# Substitutions in a minibinder against a DUF3558 protein

The starting design is a helical minibinder of 66 residues, set against a DUF3558 family protein from Amycolatopsis.

Target: MTTIKKSFGILTLLSAVAALGGCSKSVDGATESSTPTSPSAPSSSASSAEGSLTGLNQCDLLDQALAGQGFPPAKPTVADSKRTCGSQKLPPSGSSAPSVVVALSLQSGQRYTDNVNHPETARTGHIKKRASIEQPAPLGISGGCQINMAVGENSRVLVVVTSGSDTDGACKMAANVAAAVEPKLPA

Starting binder: PYQEVFNFVQKNLNKDISIEELIKEGLDMLKDEIGEEEIEKFIEQIKGKTKQEALEQFNAFLIILQ

Modelled complex:
Amino acid sequence: MTTIKKSFGILTLLSAVAALGGCSKSVDGATESSTPTSPSAPSSSASSAEGSLTGLNQCDLLDQALAGQGFPPAKPTVADSKRTCGSQKLPPSGSSAPSVVVALSLQSGQRYTDNVNHPETARTGHIKKRASIEQPAPLGISGGCQINMAVGENSRVLVVVTSGSDTDGACKMAANVAAAVEPKLPA
Amino acid sequence: PYQEVFNFVQKNLNKDISIEELIKEGLDMLKDEIGEEEIEKFIEQIKGKTKQEALEQFNAFLIILQ
Repeated sequence: MTTIKKSFGILTLLSAVAALGGCSKSVDGATESSTPTSPSAPSSSASSAEGSLTGLNQCDLLDQALAGQGFPPAKPTVADSKRTCGSQKLPPSGSSAPSVVVALSLQSGQRYTDNVNHPETARTGHIKKRASIEQPAPLGISGGCQINMAVGENSRVLVVVTSGSDTDGACKMAANVAAAVEPKLPA
Repeated sequence: PYQEVFNFVQKNLNKDISIEELIKEGLDMLKDEIGEEEIEKFIEQIKGKTKQEALEQFNAFLIILQ
């Protein structure tokens, strides 16, 4: 029982205009164009594979970028295993230095500016001549750094480094890896 | 949500719990996003690593997922 509504009339003037018409009248301007599109067969072939990551292998690229630095062979990561490979270098025996994780991801269909989650600390710039964004401490993770490199208009390559709590060192390493990878990427 | 998982694990590093179990509790907060199969694969990947080695991989895992 219950509802005692105070019809104290604060009757605000609510103007709910009911524009219900929506699109009830569809327009049919349809003209079917089933004529002969003959196959023009042109294939605009292709020739400009600009921005394509096709044929690149993220583990091979990462291994080449890390060559001679004591990293074991890169492996597909558990996260995003089809696009991302990673490697973890352990410190020398007896050292208190942290290990270093480096990951490389080839991401078709994403621009290098997508999903920058802390734009206020991100740094736009270039790796060689390639547009890039560097995100120190992504997710607030000290010792982490991410670099996104543009590949064409709709693809990107990411380098991720995590090591201890030294964010500047992680970003320096990410930049070095990005620079080693950059020449192998298409325009 | 990924930063919250990072913060949860960091906040509890000094508790009497194995790093594998702590990371699993953190990743379970993302189970609907990642899936239990991927969480189990990650936990298997960090078995036998030191706490520092496991945390570096966990941090990279979160960064990649976001």

Binder helix 4 lies across the target's strands, with A60 on target V101 and I64 on target T84 and A103. Helix 1 meets the target loop carrying L139 and I141, while helix 3 reaches target V78. Every structure and outcome here is computed, and no binding has been measured. Each mutant is compared with the baseline, the best design up to that point.

## Mutant 1

Consider F42Y with E56R. Does the pair raise, lower, or preserve binding?

Prediction: It raises it. Y42 rests against target V78, which phenylalanine only grazes. R56 keeps hydrogen bonds to target T162 and S163 but loses the one to G164. Binder Q3, E38 and K49 gain hydrogen bonds to target L139, A79 and Q88, respectively. Neither substitution can be credited alone, and both enter the baseline.

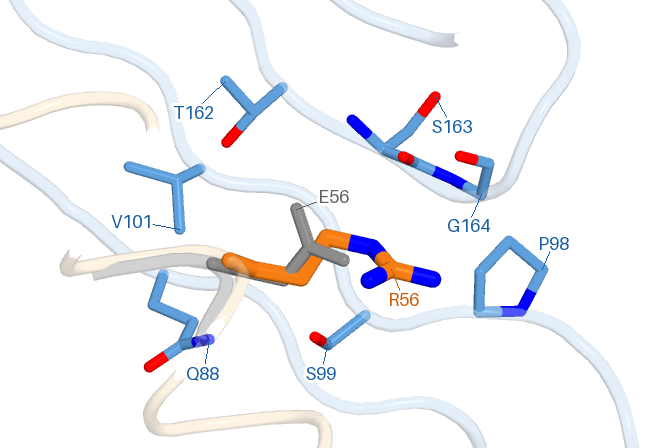
E56R near target T162, S163 and G164, with the old side chain gray, the new one orange and target residues blue. Each close-up shows one of several predicted models, with close polar atoms joined by dashes; some don't hold up in repeat predictions, and the text doesn't count them.

## Mutant 2

Is this binder improved by R56E with N59F?

Prediction: It appears so. The restored glutamate hydrogen-bonds to target S99 and the G164 backbone. F59 touches target I141 as asparagine does, but its nonpolar ring plausibly suits that hydrophobic neighbour better. This mutant becomes the baseline, retaining Y42.

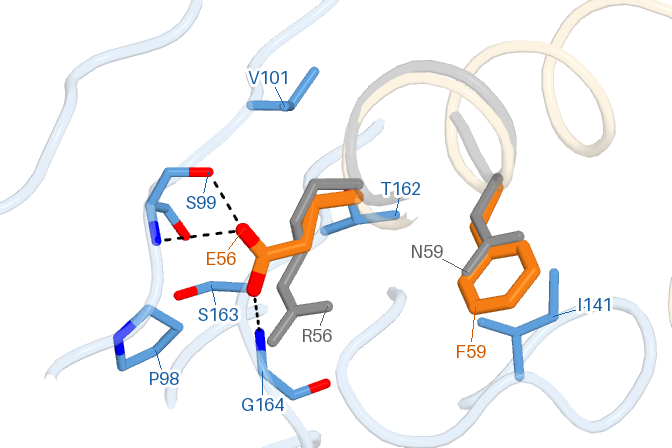
R56E and N59F beside target S99, I141 and G164.

## Mutant 3

Evaluate the effect of N7L with E38I on affinity.

Prediction: No discernible effect. L7 reaches target I141, where asparagine has no steady contact. I38 gives up glutamate's hydrogen bond to the target A79 backbone and only brushes V78. Gain and loss may cancel, and the baseline stands.

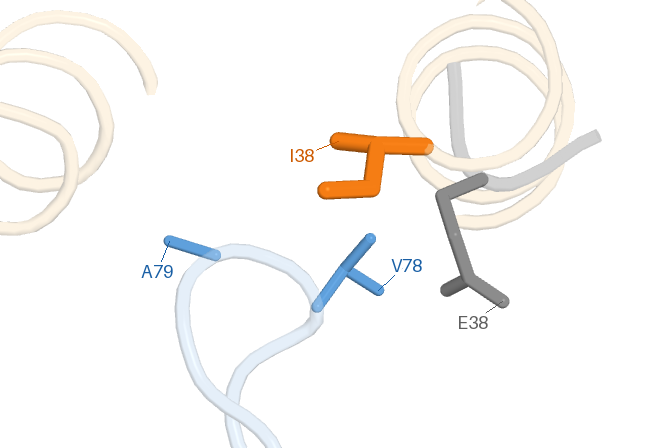
E38I beside target V78 and A79.

## Mutant 4

Does binding get worse or better with Y42F and E53D?

Prediction: Much worse, most likely. F42 nearly loses target V78, and the shorter D53 trades packing on target L90 for a hydrogen bond to S99. Binder Q3 and E38 also lose their bonds to the target backbone, so the damage may extend beyond the substituted sites.

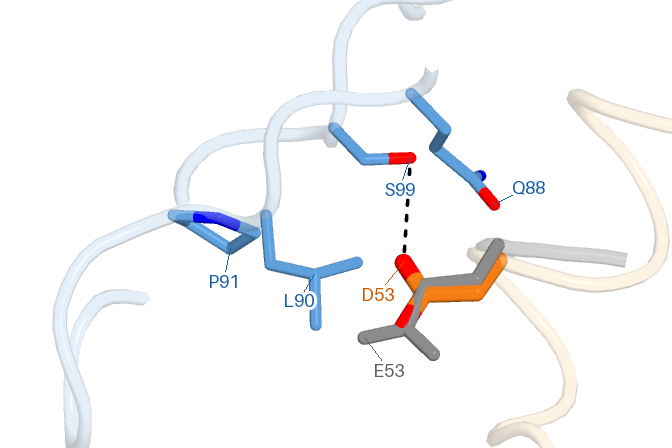
E53D near target Q88, L90 and S99.

## Mutant 5

How would you characterise the impact of Q57I with F59V on the bound state?

Prediction: It is greatly destabilised. I57 settles against target Q88, and V59 touches target T162 as well as I141, but binder Y42 loses target V78. Both new side chains are β-branched, which helices tend to disfavour, so helix 4 may suffer.

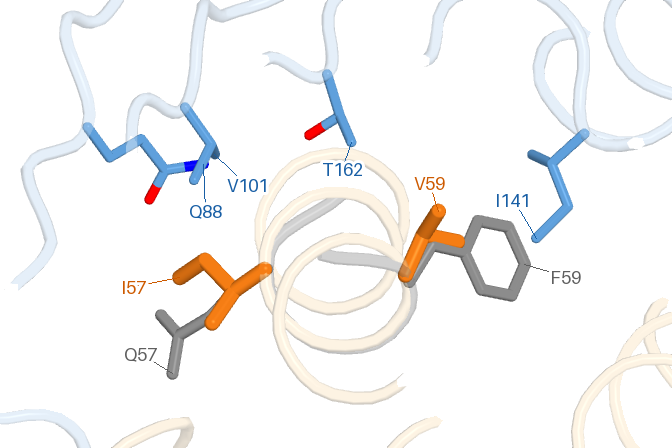
Q57I and F59V among target Q88, V101, I141 and T162.

## Mutant 6

Would F6I with F61M make the binder better?

Prediction: Probably not; it looks unchanged. I6 keeps target I141 and exchanges G140 for L139. M61 only skims target T77 and A79, where phenylalanine packs. Neither ring seems essential, and the baseline stays.

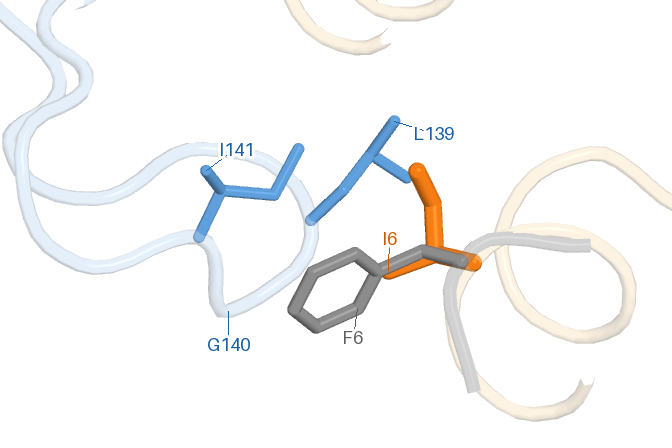
F6I against target L139, G140 and I141.

## Mutant 7

Consider E53D with Q57L. Does the pair raise, lower, or preserve binding?

Prediction: It preserves it. D53 again leaves target L90 for S99, while L57 packs against target V101, which glutamine scarcely reaches. That hydrophobic contact may offset a cost of D53, or D53 may cost little. Neither is adopted.

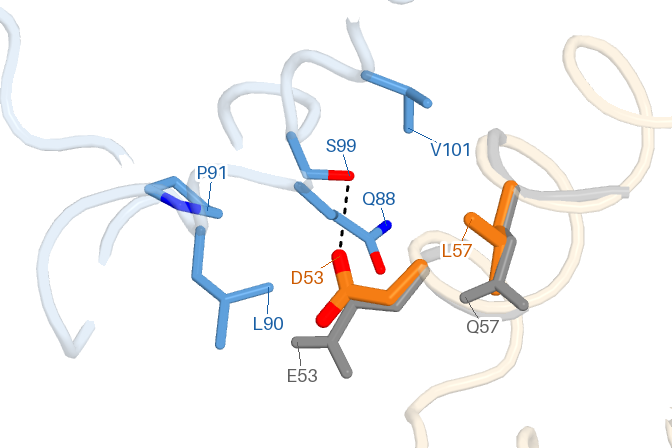
E53D and Q57L near target L90, S99 and V101.

## Mutant 8

Is this binder improved by Q3S with I63Y?

Prediction: It appears not; binding worsens sharply. The short S3 loses glutamine's packing and hydrogen bond with target L139. Y63 keeps target P138 and V160 but exchanges I141 and Q146 for L139 and T162. The lost bond, a ring too bulky for this site, or both could be responsible.

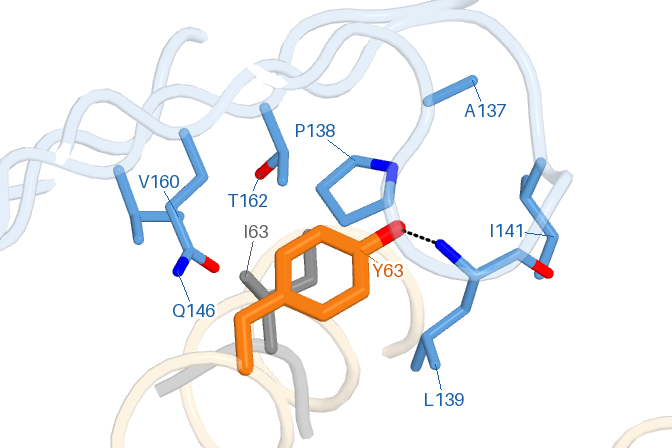
I63Y among target P138, L139, I141 and V160.

## Mutant 9

Evaluate the effect of E38D with K41F on affinity.

Prediction: Essentially none. D38 touches target V78 and A79 without glutamate's hydrogen bond. F41 covers target V78, which lysine hardly meets, perhaps compensating. The baseline is kept.

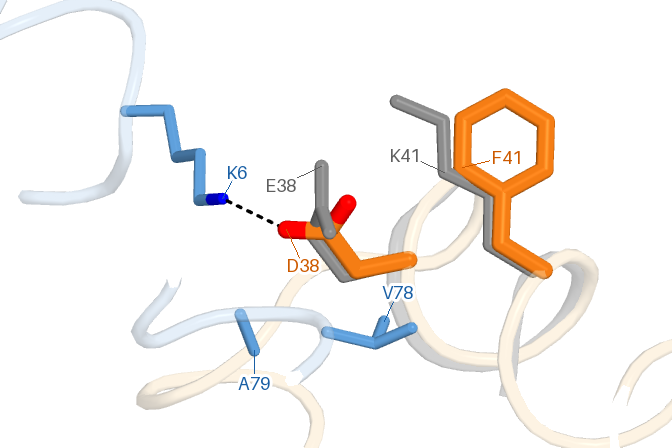
E38D and K41F beside target V78 and A79.

## Mutant 10

Does binding get worse or better with E38I and E53D?

Prediction: Far worse, most likely. I38 loses the bond to target A79, and D53 loses the packing on target L90. Binder Q3 also loses its bond to target L139, and Y42 leaves target V78. Each substitution is tolerated with another partner, in mutants 3 and 7, suggesting that the losses compound here or are masked there.

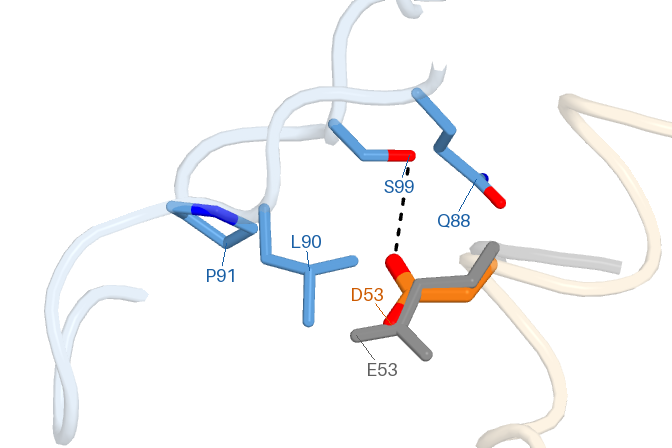
E53D near target Q88, L90 and S99.

## Mutant 11

How would you characterise the impact of Q45Y with Q57V on the bound state?

Prediction: It is strongly destabilised. Y45 keeps glutamine's contact with target V78, V57 gains target Q88, and binder F61 loses target T77. These contacts hardly explain the drop. β-branching at 57 is a suspect, since isoleucine also accompanies a large loss and leucine does not.

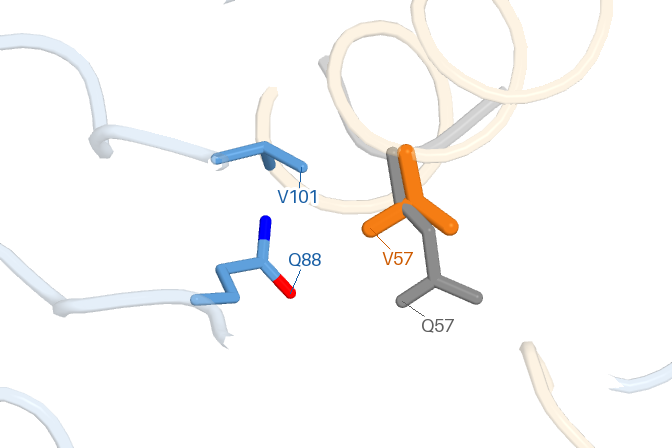
Q57V beside target Q88 and V101.

## Mutant 12

Would F6A with L65F make the binder better?

Prediction: Probably not; it looks about the same. A6 drops target G140 but still touches I141, and F65 lies on target D80 as leucine does. Binder I64 gains contacts with target R83, S105 and L158. Position 6 again seems permissive, and the baseline holds.

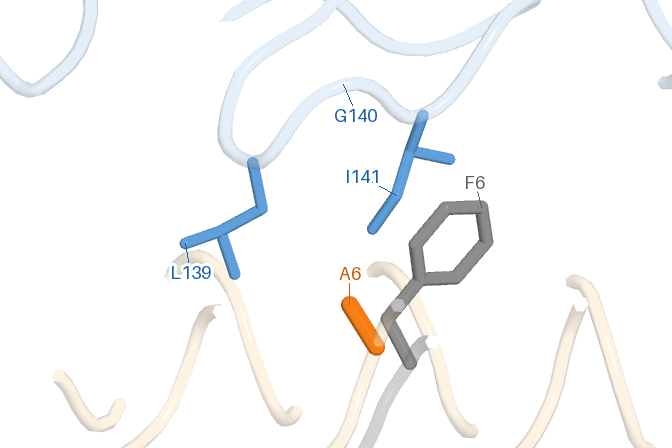
F6A beside target L139, G140 and I141.

## Mutant 13

Consider E38F with E53A. Does the pair raise, lower, or preserve binding?

Prediction: It lowers it greatly. F38 packs on target V78 and A79, but its ring cannot supply glutamate's hydrogen bond. A53 keeps its backbone bond to target Q88 yet falls short of L90. As in mutant 10, replacing both glutamates also disrupts binder Q3's bond to target L139.

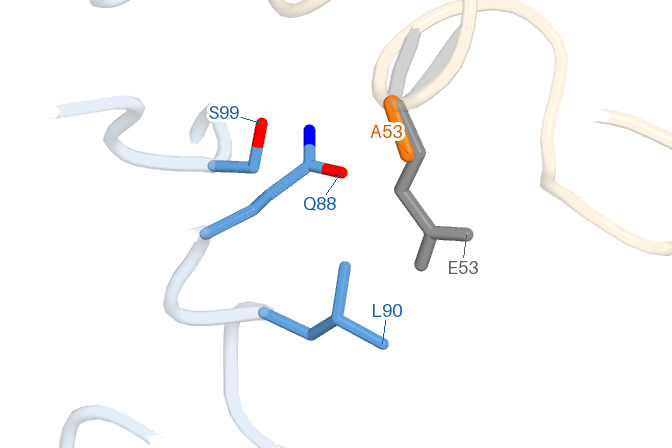
E53A near target Q88, L90 and S99.

## Mutant 14

Is this binder improved by A60K with L62I?

Prediction: It appears not; binding worsens severely, and the model cannot place the binder reliably. In the baseline, A60 sits against target V101 and T162, while L62 only grazes target L139. A long, charged lysine in alanine's space is the likelier cause, though new contacts are unavailable to check this.

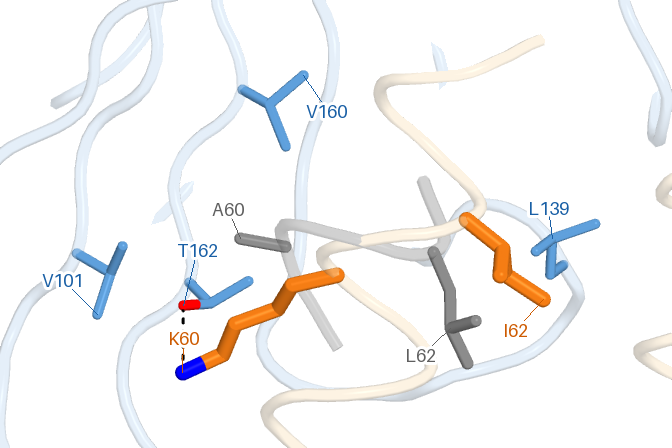
A60K and L62I with target V101, L139 and T162.

## Mutant 15

Evaluate the effect of E56Y with A60V on affinity.

Prediction: Affinity decreases steeply. Y56 keeps its backbone bond to target T162 but loses glutamate's bonds to S99 and G164. V60 adds target V160 to alanine's contacts, yet may crowd the helix against the strands. Either substitution could account for the loss.

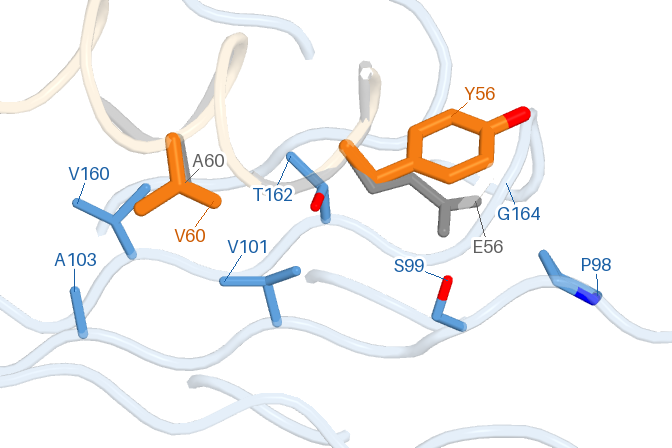
E56Y and A60V among target S99, V101, V160 and T162.

## What this target wants

The best design is mutant 2, which differs from the start by F42Y and N59F and has a confidently predicted interface.

Final binder: PYQEVFNFVQKNLNKDISIEELIKEGLDMLKDEIGEEEIEKYIEQIKGKTKQEALEQFFAFLIILQ

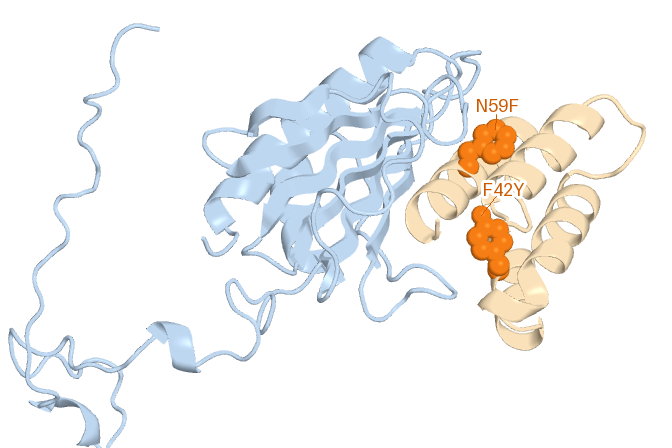
The final complex, with the target pale blue, the binder pale orange and the side chains at 42 and 59 as orange spheres.

The predictions favor a mostly nonpolar face on binder helix 4: small A60 against target V101 and T162, aliphatic I63 and I64 against V160 and its neighbours, and aromatic F59 on I141. On helix 3, they favor Y42 over target V78.

Around this core they favor binder side chains that reach the target backbone with hydrogen bonds: Q3 to L139, E38 to A79, and E56 to S99 and G164. Binder E53 is long enough to pack on target L90. Binder positions 6, 7, 41, 61 and 65 appear more forgiving.

The predictions disfavor enlarging A60, β-branching at 57, replacing E38 and E53 together, and the pairs containing S3, Y56 or Y63. Because every mutant carries two substitutions, these preferences for individual positions remain inferences.